A tyrosine on one strand of bS16, a protein of the bacterial small ribosomal subunit, lay at the heart of the site, between a stretch rich in lysine and arginine and a group of prolines and leucines. An 85-residue minibinder was set against this surface. The structures and every change in binding described here came from computation, and none was measured.

Target sequence: MAVKIRLQRYGSKKRPFYRLVAADSRNKRDGRYLEIIGTYNPLTEPATVKIDEDKAQRWLAEGAQVTDTVKNLFKNAGITKKVN

Starting binder sequence: SSWRSMTRDDAGNMLLAVLDIEERLNADASRALLRLARIRHKILEADDPRELFREFHRVFMRLLRRHPEFRDEILRRAAEKKAAQ

Predicted complex (target, then binder):
Amino acid sequence: MAVKIRLQRYGSKKRPFYRLVAADSRNKRDGRYLEIIGTYNPLTEPATVKIDEDKAQRWLAEGAQVTDTVKNLFKNAGITKKVN
Amino acid sequence: SSWRSMTRDDAGNMLLAVLDIEERLNADASRALLRLARIRHKILEADDPRELFREFHRVFMRLLRRHPEFRDEILRRAAEKKAAQ
């Protein structure tokens, strides 16, 4: 199973919310996910990202791919893959 | 399309069209997506979003120009979302 950490919109078009999810890369983007990793709030300045680092590191250790959008959000939150 | 005729729903549809292909974006296009999301939310809060529509349109059109590989699919998805509302 190929896992990808990606950005997901939920809520309505007029009240969107964004979260980071681990998902099977074969799933449609607004479909099922395996786990919620965090949230992204573009309303604040700077935009706020809240990430559960334990969850993020577990999926990274299991070889999950990360979209370039989530990579930017991880970088801004100070999350990098831990070696060892 | 001209930013002068843009509605709040248009900005939402355009943002969602880019988000639909988020997994395929490179780093530059991903930065544009995140900027569009911030402008979109400012539009939702503004009493008079005309300058925000101009900024959103500028960022969106630059994304399409710099990334022709995504352009047609983004435009198609945005049109589909507009037709569905």
């Amino acid at each position: 199973m190929a896992v990808k950490i990606r950005l997901q919109r939920y809520g309505s078009k007029k009240r969107p919310f964004y979260r980071l999810v681990a998902a099977d890369s074969r799933n449609k983007r607004d479909g099922r996910y395996l786990e919620i990793i965090g949230t992204y709030n573009p309303l604040t300045e700077p935009a706020t990202v809240k990430i559960d680092e334990d969850k993020a590191q577990r999926w990274l250790a299991e070889g999950a791919q990360v979209t370039d959008t989530v990579k930017n959000l991880f970088k801004n939150a100070g999350i990098t893959k831990k070696v060892n | 399309s001209s930013w002068r005729s843009m509605t709040r729903d248009d900005a939402g549809n355009m943002l969602l069209a880019v988000l639909d292909i988020e997994e395929r974006l490179n780093a530059d296009a991903s930065r544009a997506l995140l900027r569009l999301a911030r402008i979109r939310h400012k539009i939702l809060e503004a009493d008079d979003p005309r300058e925000l529509f101009r900024e959103f349109h500028r960022v969106f059109m630059r994304l399409l120009r710099r990334h022709p590989e995504f352009r047609d699919e983004i435009l198609r998805r945005a049109a589909e979302k507009k037709a569905a509302q």

The binder met the target with two helices. The first ran past the target's Lys4, Arg6, Arg9, Lys13 and Arg29, while the second lay along the target's Pro16, Tyr18, Tyr40, Pro42, Thr69 and Leu73. Each design was made from the running best and compared with it, beginning with the starting binder.

Asp20Phe + Glu45Gln came out far behind in the prediction. Asp20, on the first helix, had only grazed the target's Arg29, and Glu45, on the second, had grazed the target's Leu43. The variant could not be placed with confidence. Losing acidic groups beside a basic surface may have mattered, but such faint contacts did not explain so large a drop.

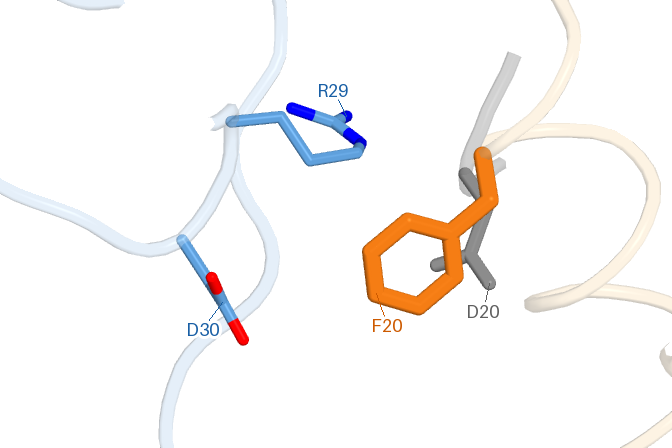
Asp20Phe, laid onto the earlier design's pose, near the target's Arg29 and Asp30, with the old side chain gray, the new one orange and target residues blue. The close-ups each come from a single predicted structure, whose polar contacts are dashed; the text follows the consensus of the predictions, so the two can differ.

With Leu19Trp + Arg40Tyr, the modelled interaction got stronger, and this design became the running best. On the first helix, Leu19 had rested against the target's Leu7, Arg9 and Tyr18, with a backbone hydrogen bond to Arg29. Tryptophan kept these, spread onto the target's Gln8 and Arg29, and hydrogen-bonded to Asp30. Tyr40, on the binder's second helix, bonded to the target's Lys13 backbone just as arginine had. The binder's Asp9 gained salt bridges to the target's Lys13 and Lys14, and its Glu22 traded the target's Leu7 and Thr67 for Arg29. The broad, hydrogen-bonding indole seemed the likelier source of the gain, though neither mutation was tried alone.

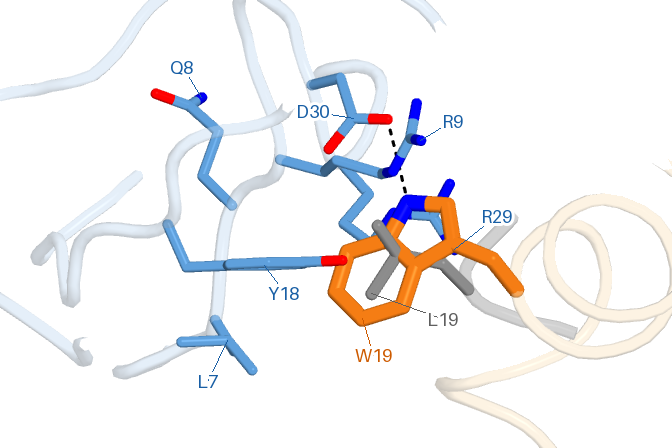
Leu19Trp among the target's Leu7, Gln8, Arg9, Tyr18, Arg29 and Asp30.

Asp9Tyr + Ser30Thr ranked far lower. Asp9, early in the first helix, had paired with the target's Lys13 and Lys14, and Ser30, on the second, had hydrogen-bonded to the target's Thr69. No reliable binding position emerged for the variant. Tyrosine removed the charge, and threonine's extra methyl may have crowded a close approach, but the two effects could not be separated.

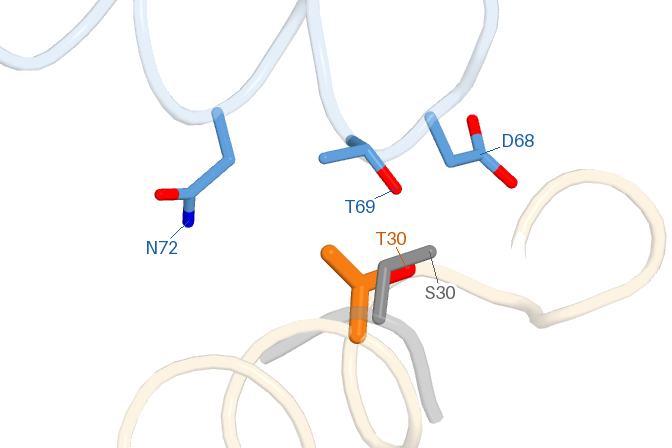
Ser30Thr beside the target's Asp68, Thr69 and Asn72.

Ala37Gly was expected to be a weaker binder. Alanine, midway along the second helix, had lightly brushed the target's Tyr18 and Pro42, whereas glycine made no lasting contact. The binder's His41 also came off the target's Tyr18, and its Trp19 off Gln8. Removing the methyl probably left a gap over a nonpolar surface, and glycine tends to loosen a helix.

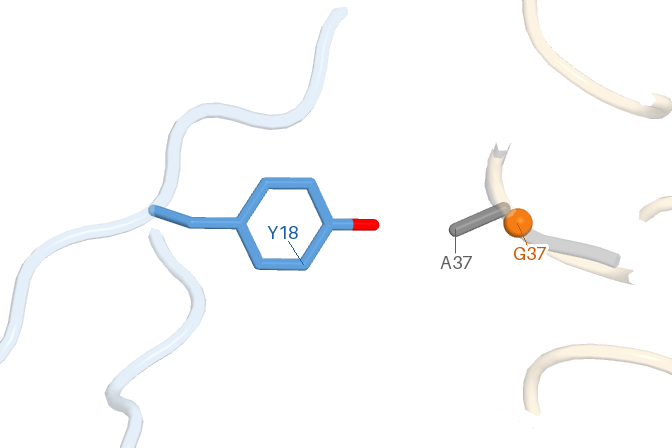
Ala37Gly next to the target's Tyr18.

For Asp9Pro + Leu16Ile, the modelled interaction got much weaker. Proline gave up the salt bridges from Asp9 to the target's Lys13 and Lys14, along with a backbone hydrogen bond, and only skimmed Lys13. Further along the first helix, isoleucine lay against the target's Arg9 and Lys13 as leucine had. That cast suspicion on the proline, which lacks both a charge and a backbone NH, without ruling out the isoleucine.

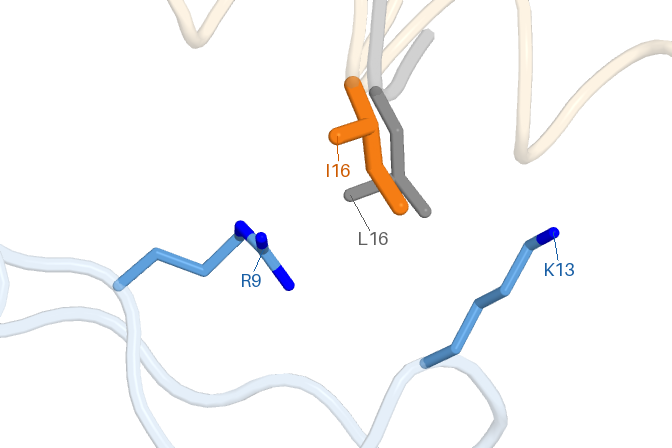
Leu16Ile against the target's Arg9 and Lys13.

Leu16Gln + Arg38Ala came out behind in the prediction. Glutamine exchanged leucine's packing on the target's Arg9 and Lys13 for a hydrogen bond to Arg9. On the second helix, Arg38 had lain across the target's Pro42 and Ala47 and formed a salt bridge with Glu45, while alanine hardly reached Pro42. Either loss could have accounted for the result.

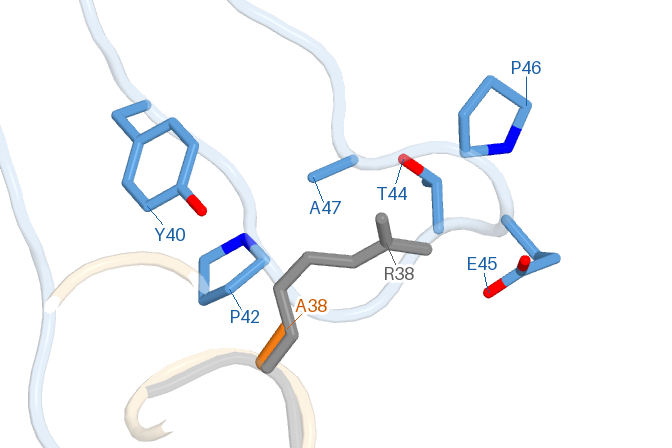
Arg38Ala facing the target's Tyr40, Pro42, Thr44, Glu45, Pro46 and Ala47.

Asn13Arg + Glu22Ala ranked much lower. Both positions were on the first helix, where Asn13 had hydrogen-bonded to the target's Lys13 and Glu22 had linked the target's Arg29 and Thr69. The variant's placement was too uncertain to read contacts from. Adding a positive charge and removing a negative one plausibly both worked against this basic face.

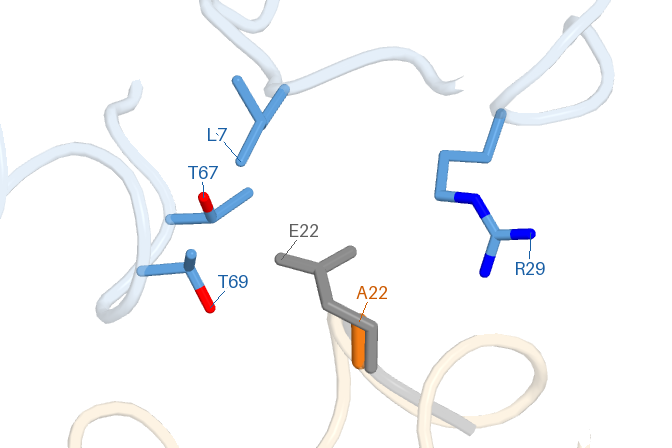
Glu22Ala near the target's Leu7, Arg29, Thr67 and Thr69.

Leu16Asp + Leu25Phe was expected to be a stronger binder and took over as the running best. Where leucine had merely leaned on the target's Arg9 and Lys13, aspartate formed salt bridges with them, although the binder's Asp9 lost its own bridge to Lys13. Position 25, in the loop between the binder's helices, stayed at the fringe of the target's Asp68 with either side chain. Charge pairing at position 16 was the natural reading, but a contribution from phenylalanine remained possible.

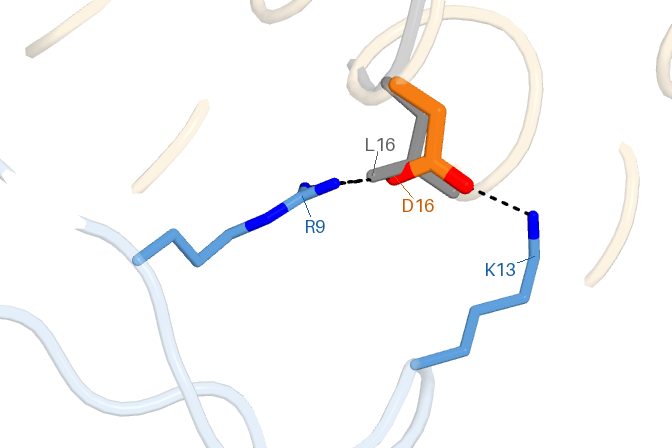
Leu16Asp with the target's Arg9 and Lys13.

Glu23Asn on its own made the modelled interaction far weaker. Near the end of the first helix, Glu23 had formed salt bridges with the target's Lys4 and Arg6 and lain against Arg6, Arg29 and Thr67. Asparagine held no steady contact, and the neighbouring Glu22 lost its bridge to the target's Arg29. A shorter, neutral side chain apparently could not stand in for a carboxylate reaching into this basic cluster.

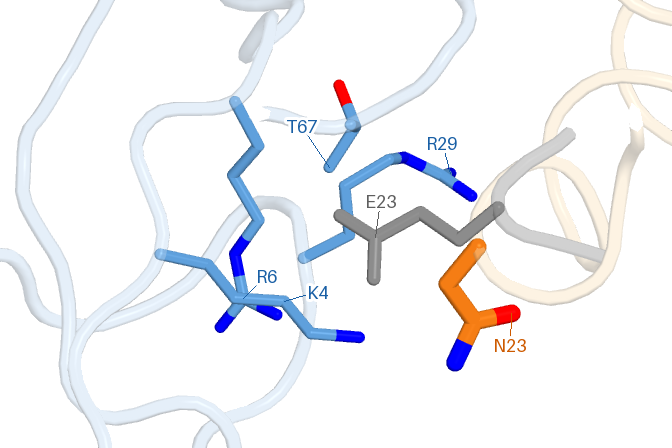
Glu23Asn near the target's Lys4, Arg6, Arg29 and Thr67.

Ala37Met came out ahead in the prediction and was carried forward as the running best. Methionine reached across from the second helix to settle on the target's Leu7 and Tyr18, where alanine had made only glancing contact with Tyr18 and Pro42. With glycine ranking below alanine and methionine above it, the pattern suggested a nonpolar space that rewarded being filled.

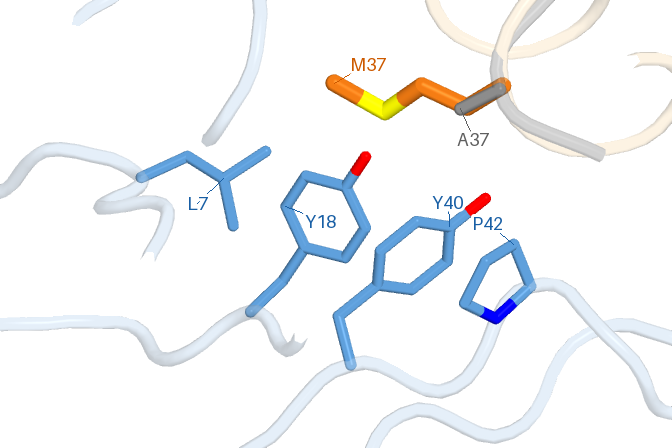
Ala37Met among the target's Leu7, Tyr18, Tyr40 and Pro42.

Leu33Phe + Arg38Gln was expected to be a much weaker binder. On the second helix, phenylalanine pressed against the target's Leu7 and Thr69, where leucine had scarcely met Thr69. Glutamine stayed on the target's Pro42 but lost arginine's contact with Ala47, hydrogen bond to the Thr44 backbone and salt bridge to Glu45. The binder's Asp9 and Tyr40 also let go of the target's Lys14 and Lys13, respectively. The added packing seemed not to repay these losses, and the ring itself may have disturbed the fit.

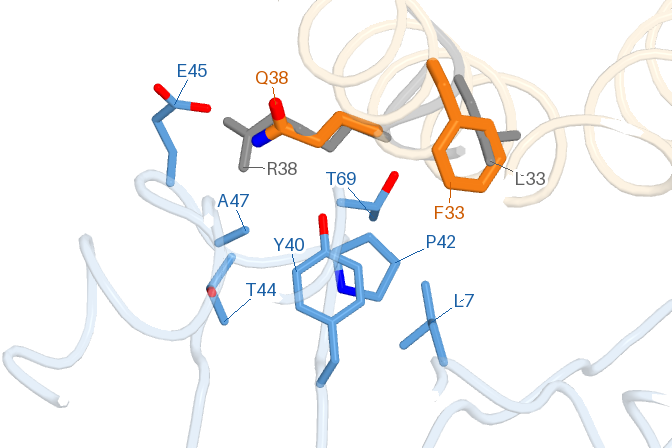
Arg38Gln and Leu33Phe with the target's Leu7, Tyr40, Pro42, Thr44, Glu45, Ala47 and Thr69.

Glu22Leu + Arg38Trp ranked lower. Leucine rested on the target's Arg29 but could not reproduce glutamate's salt bridge there or its hydrogen bond to Thr69. Tryptophan lay on the target's Pro42 and Glu45 and bonded to the backbone of Pro42 and Thr44, without arginine's pairing to Glu45. Both positions thus stayed in touch with the target while losing their charge, which probably cost more than the new contacts returned.

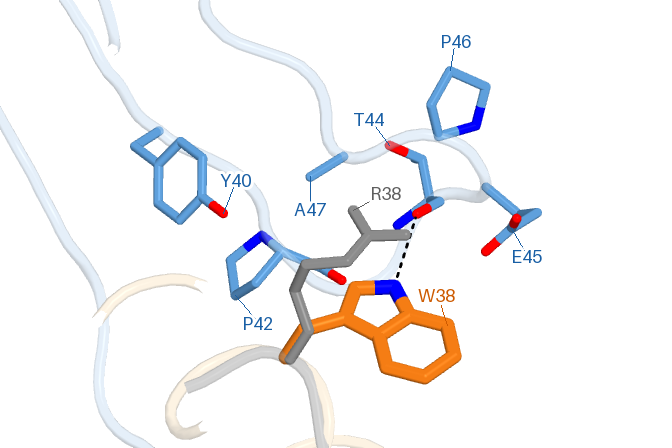
Arg38Trp beside the target's Tyr40, Pro42, Thr44, Glu45, Pro46 and Ala47.

The modelled interaction got weaker with Leu34Glu. On the second helix, Leu34 had nestled against the target's Tyr40, Thr69 and Leu73. Glutamate abandoned that patch for a hydrogen bond to the target's Asn72. Although the binder's Glu23 gained a salt bridge to the target's Arg29, a carboxylate appeared to be a poor replacement for leucine on this largely nonpolar surface.

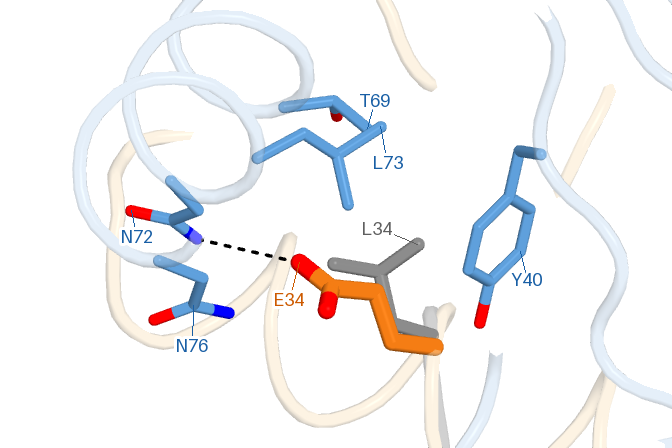
Leu34Glu near the target's Tyr40, Thr69, Asn72, Leu73 and Asn76.

Asn26Asp + Lys42Arg came out about level in the prediction, so the running best stayed in place. Position 26, in the binder's loop, only skirted the target's Asp68 before and after, and position 42, on the second helix, had no lasting target contact either way. The binder's Asp9 lost its salt bridge to the target's Lys14 at no evident cost. Conservative changes outside the main interface seemed to be tolerated.

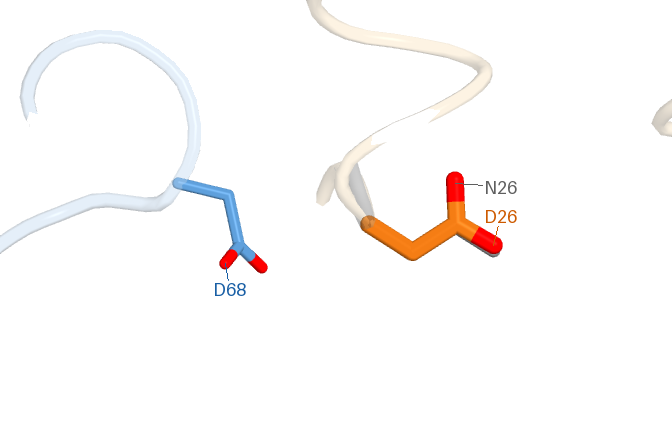
Asn26Asp beside the target's Asp68.

Glu23Trp + His41Trp fell far behind in the prediction. Trp23 just brushed the target's Arg29, leaving Lys4 and Arg6 without their partner. On the second helix, His41 had fitted among the target's Pro16, Tyr18, Pro42 and Leu43. The larger ring kept Pro42 and Leu43 and bonded to the Leu43 backbone, but left Pro16 and Tyr18. Given the asparagine result, losing Glu23 could have been enough, so the cost of Trp41 remained uncertain.

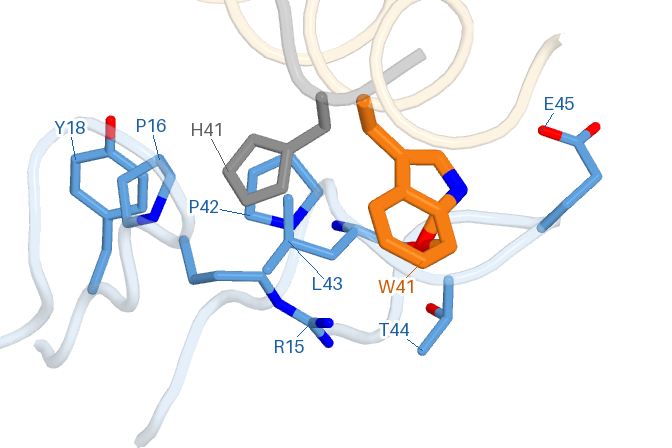
His41Trp among the target's Arg15, Pro16, Tyr18, Pro42, Leu43, Thr44 and Glu45.

Asp16Tyr + Leu33His was expected to bind far more weakly. Tyrosine replaced the salt bridges to the target's Arg9 and Lys13 with simple packing. Histidine gained a hydrogen bond to the target's Thr69, while the binder's Glu22 stopped leaning on that residue. The result fitted a preference for aspartate at position 16, although a polar ring near the target's Thr69 may have hurt as well.

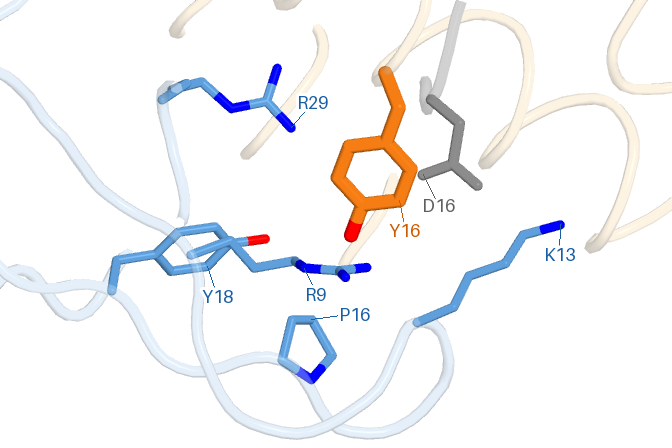
Asp16Tyr near the target's Arg9, Lys13, Pro16, Tyr18 and Arg29.

Glu22Lys + Asn26Leu ranked below the running best. Lysine hydrogen-bonded to the backbone of the target's Leu7, giving up glutamate's links to Arg29 and Thr69. Leu26 remained as peripheral to the target's Asp68 as asparagine had been. Reversing the charge next to an arginine was the more plausible cause.

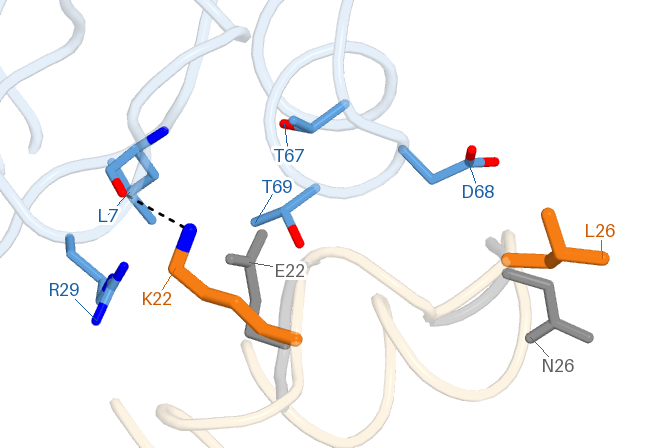
Glu22Lys and Asn26Leu with the target's Leu7, Arg29, Thr67, Asp68 and Thr69.

With Asp16Glu + Glu23Phe, the modelled interaction got much weaker. The longer acid at position 16 kept the salt bridge to the target's Arg9 but not to Lys13. Phenylalanine lost the pairing with the target's Lys4 and Arg6 and only grazed Arg29. Every replacement of Glu23 had accompanied a large drop, so this design said little about glutamate at position 16.

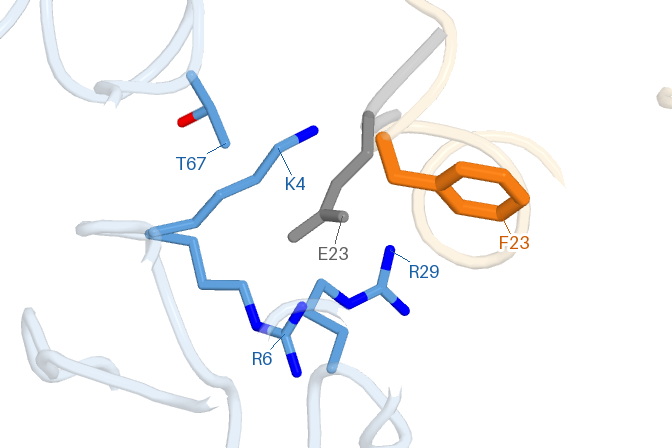
Glu23Phe near the target's Lys4, Arg6, Arg29 and Thr67.

The best design overall carried Leu16Asp + Leu19Trp + Leu25Phe + Ala37Met + Arg40Tyr. It came out far ahead of the starting binder in the prediction, and its interface was modelled with confidence.

Final binder sequence: SSWRSMTRDDAGNMLDAVWDIEERFNADASRALLRLMRIYHKILEADDPRELFREFHRVFMRLLRRHPEFRDEILRRAAEKKAAQ

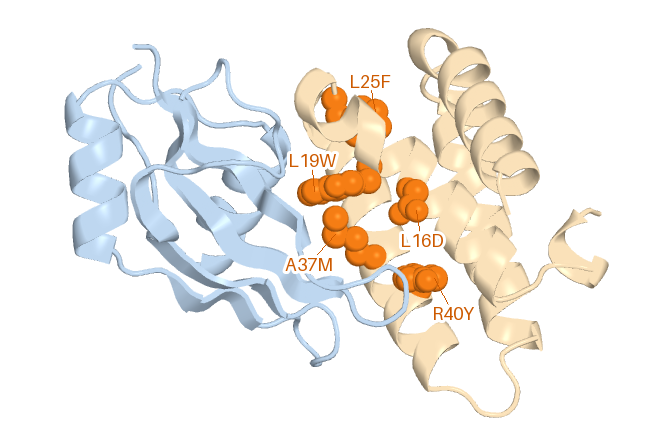
The whole final complex, with the target pale blue, the binder pale orange and the side chains that differ from the start shown as orange spheres.

Taken together, the predictions favored an acidic first helix facing the target's basic residues. The clearest case was glutamate at binder position 23, paired with the target's Lys4 and Arg6. Paired mutations also supported, less directly, Asp16 against the target's Arg9 and Lys13, Glu22 against Arg29 and Thr69, and Asp9 near Lys14. Amid these charges, the favored designs had tryptophan at position 19, covering the target's Leu7, Gln8 and Arg9 and bonding to Asp30.

On the second helix, the predictions favored nonpolar side chains in the middle: methionine at 37 on the target's Leu7 and Tyr18, and leucine at 34 on Tyr40, Thr69 and Leu73. Around them, the best design retained a small Ser30 by the target's Thr69, a compact His41 among Pro16, Tyr18 and Pro42, and Arg38 opposite Glu45, though none of these was tested alone. The predictions argued against removing or reversing the interface charges, putting an acid at 34 or glycine at 37, and, more tentatively, introducing rings at 33. Extra contacts did not lift any design that had given up the salt bridges at 16, 22, 23 or 38.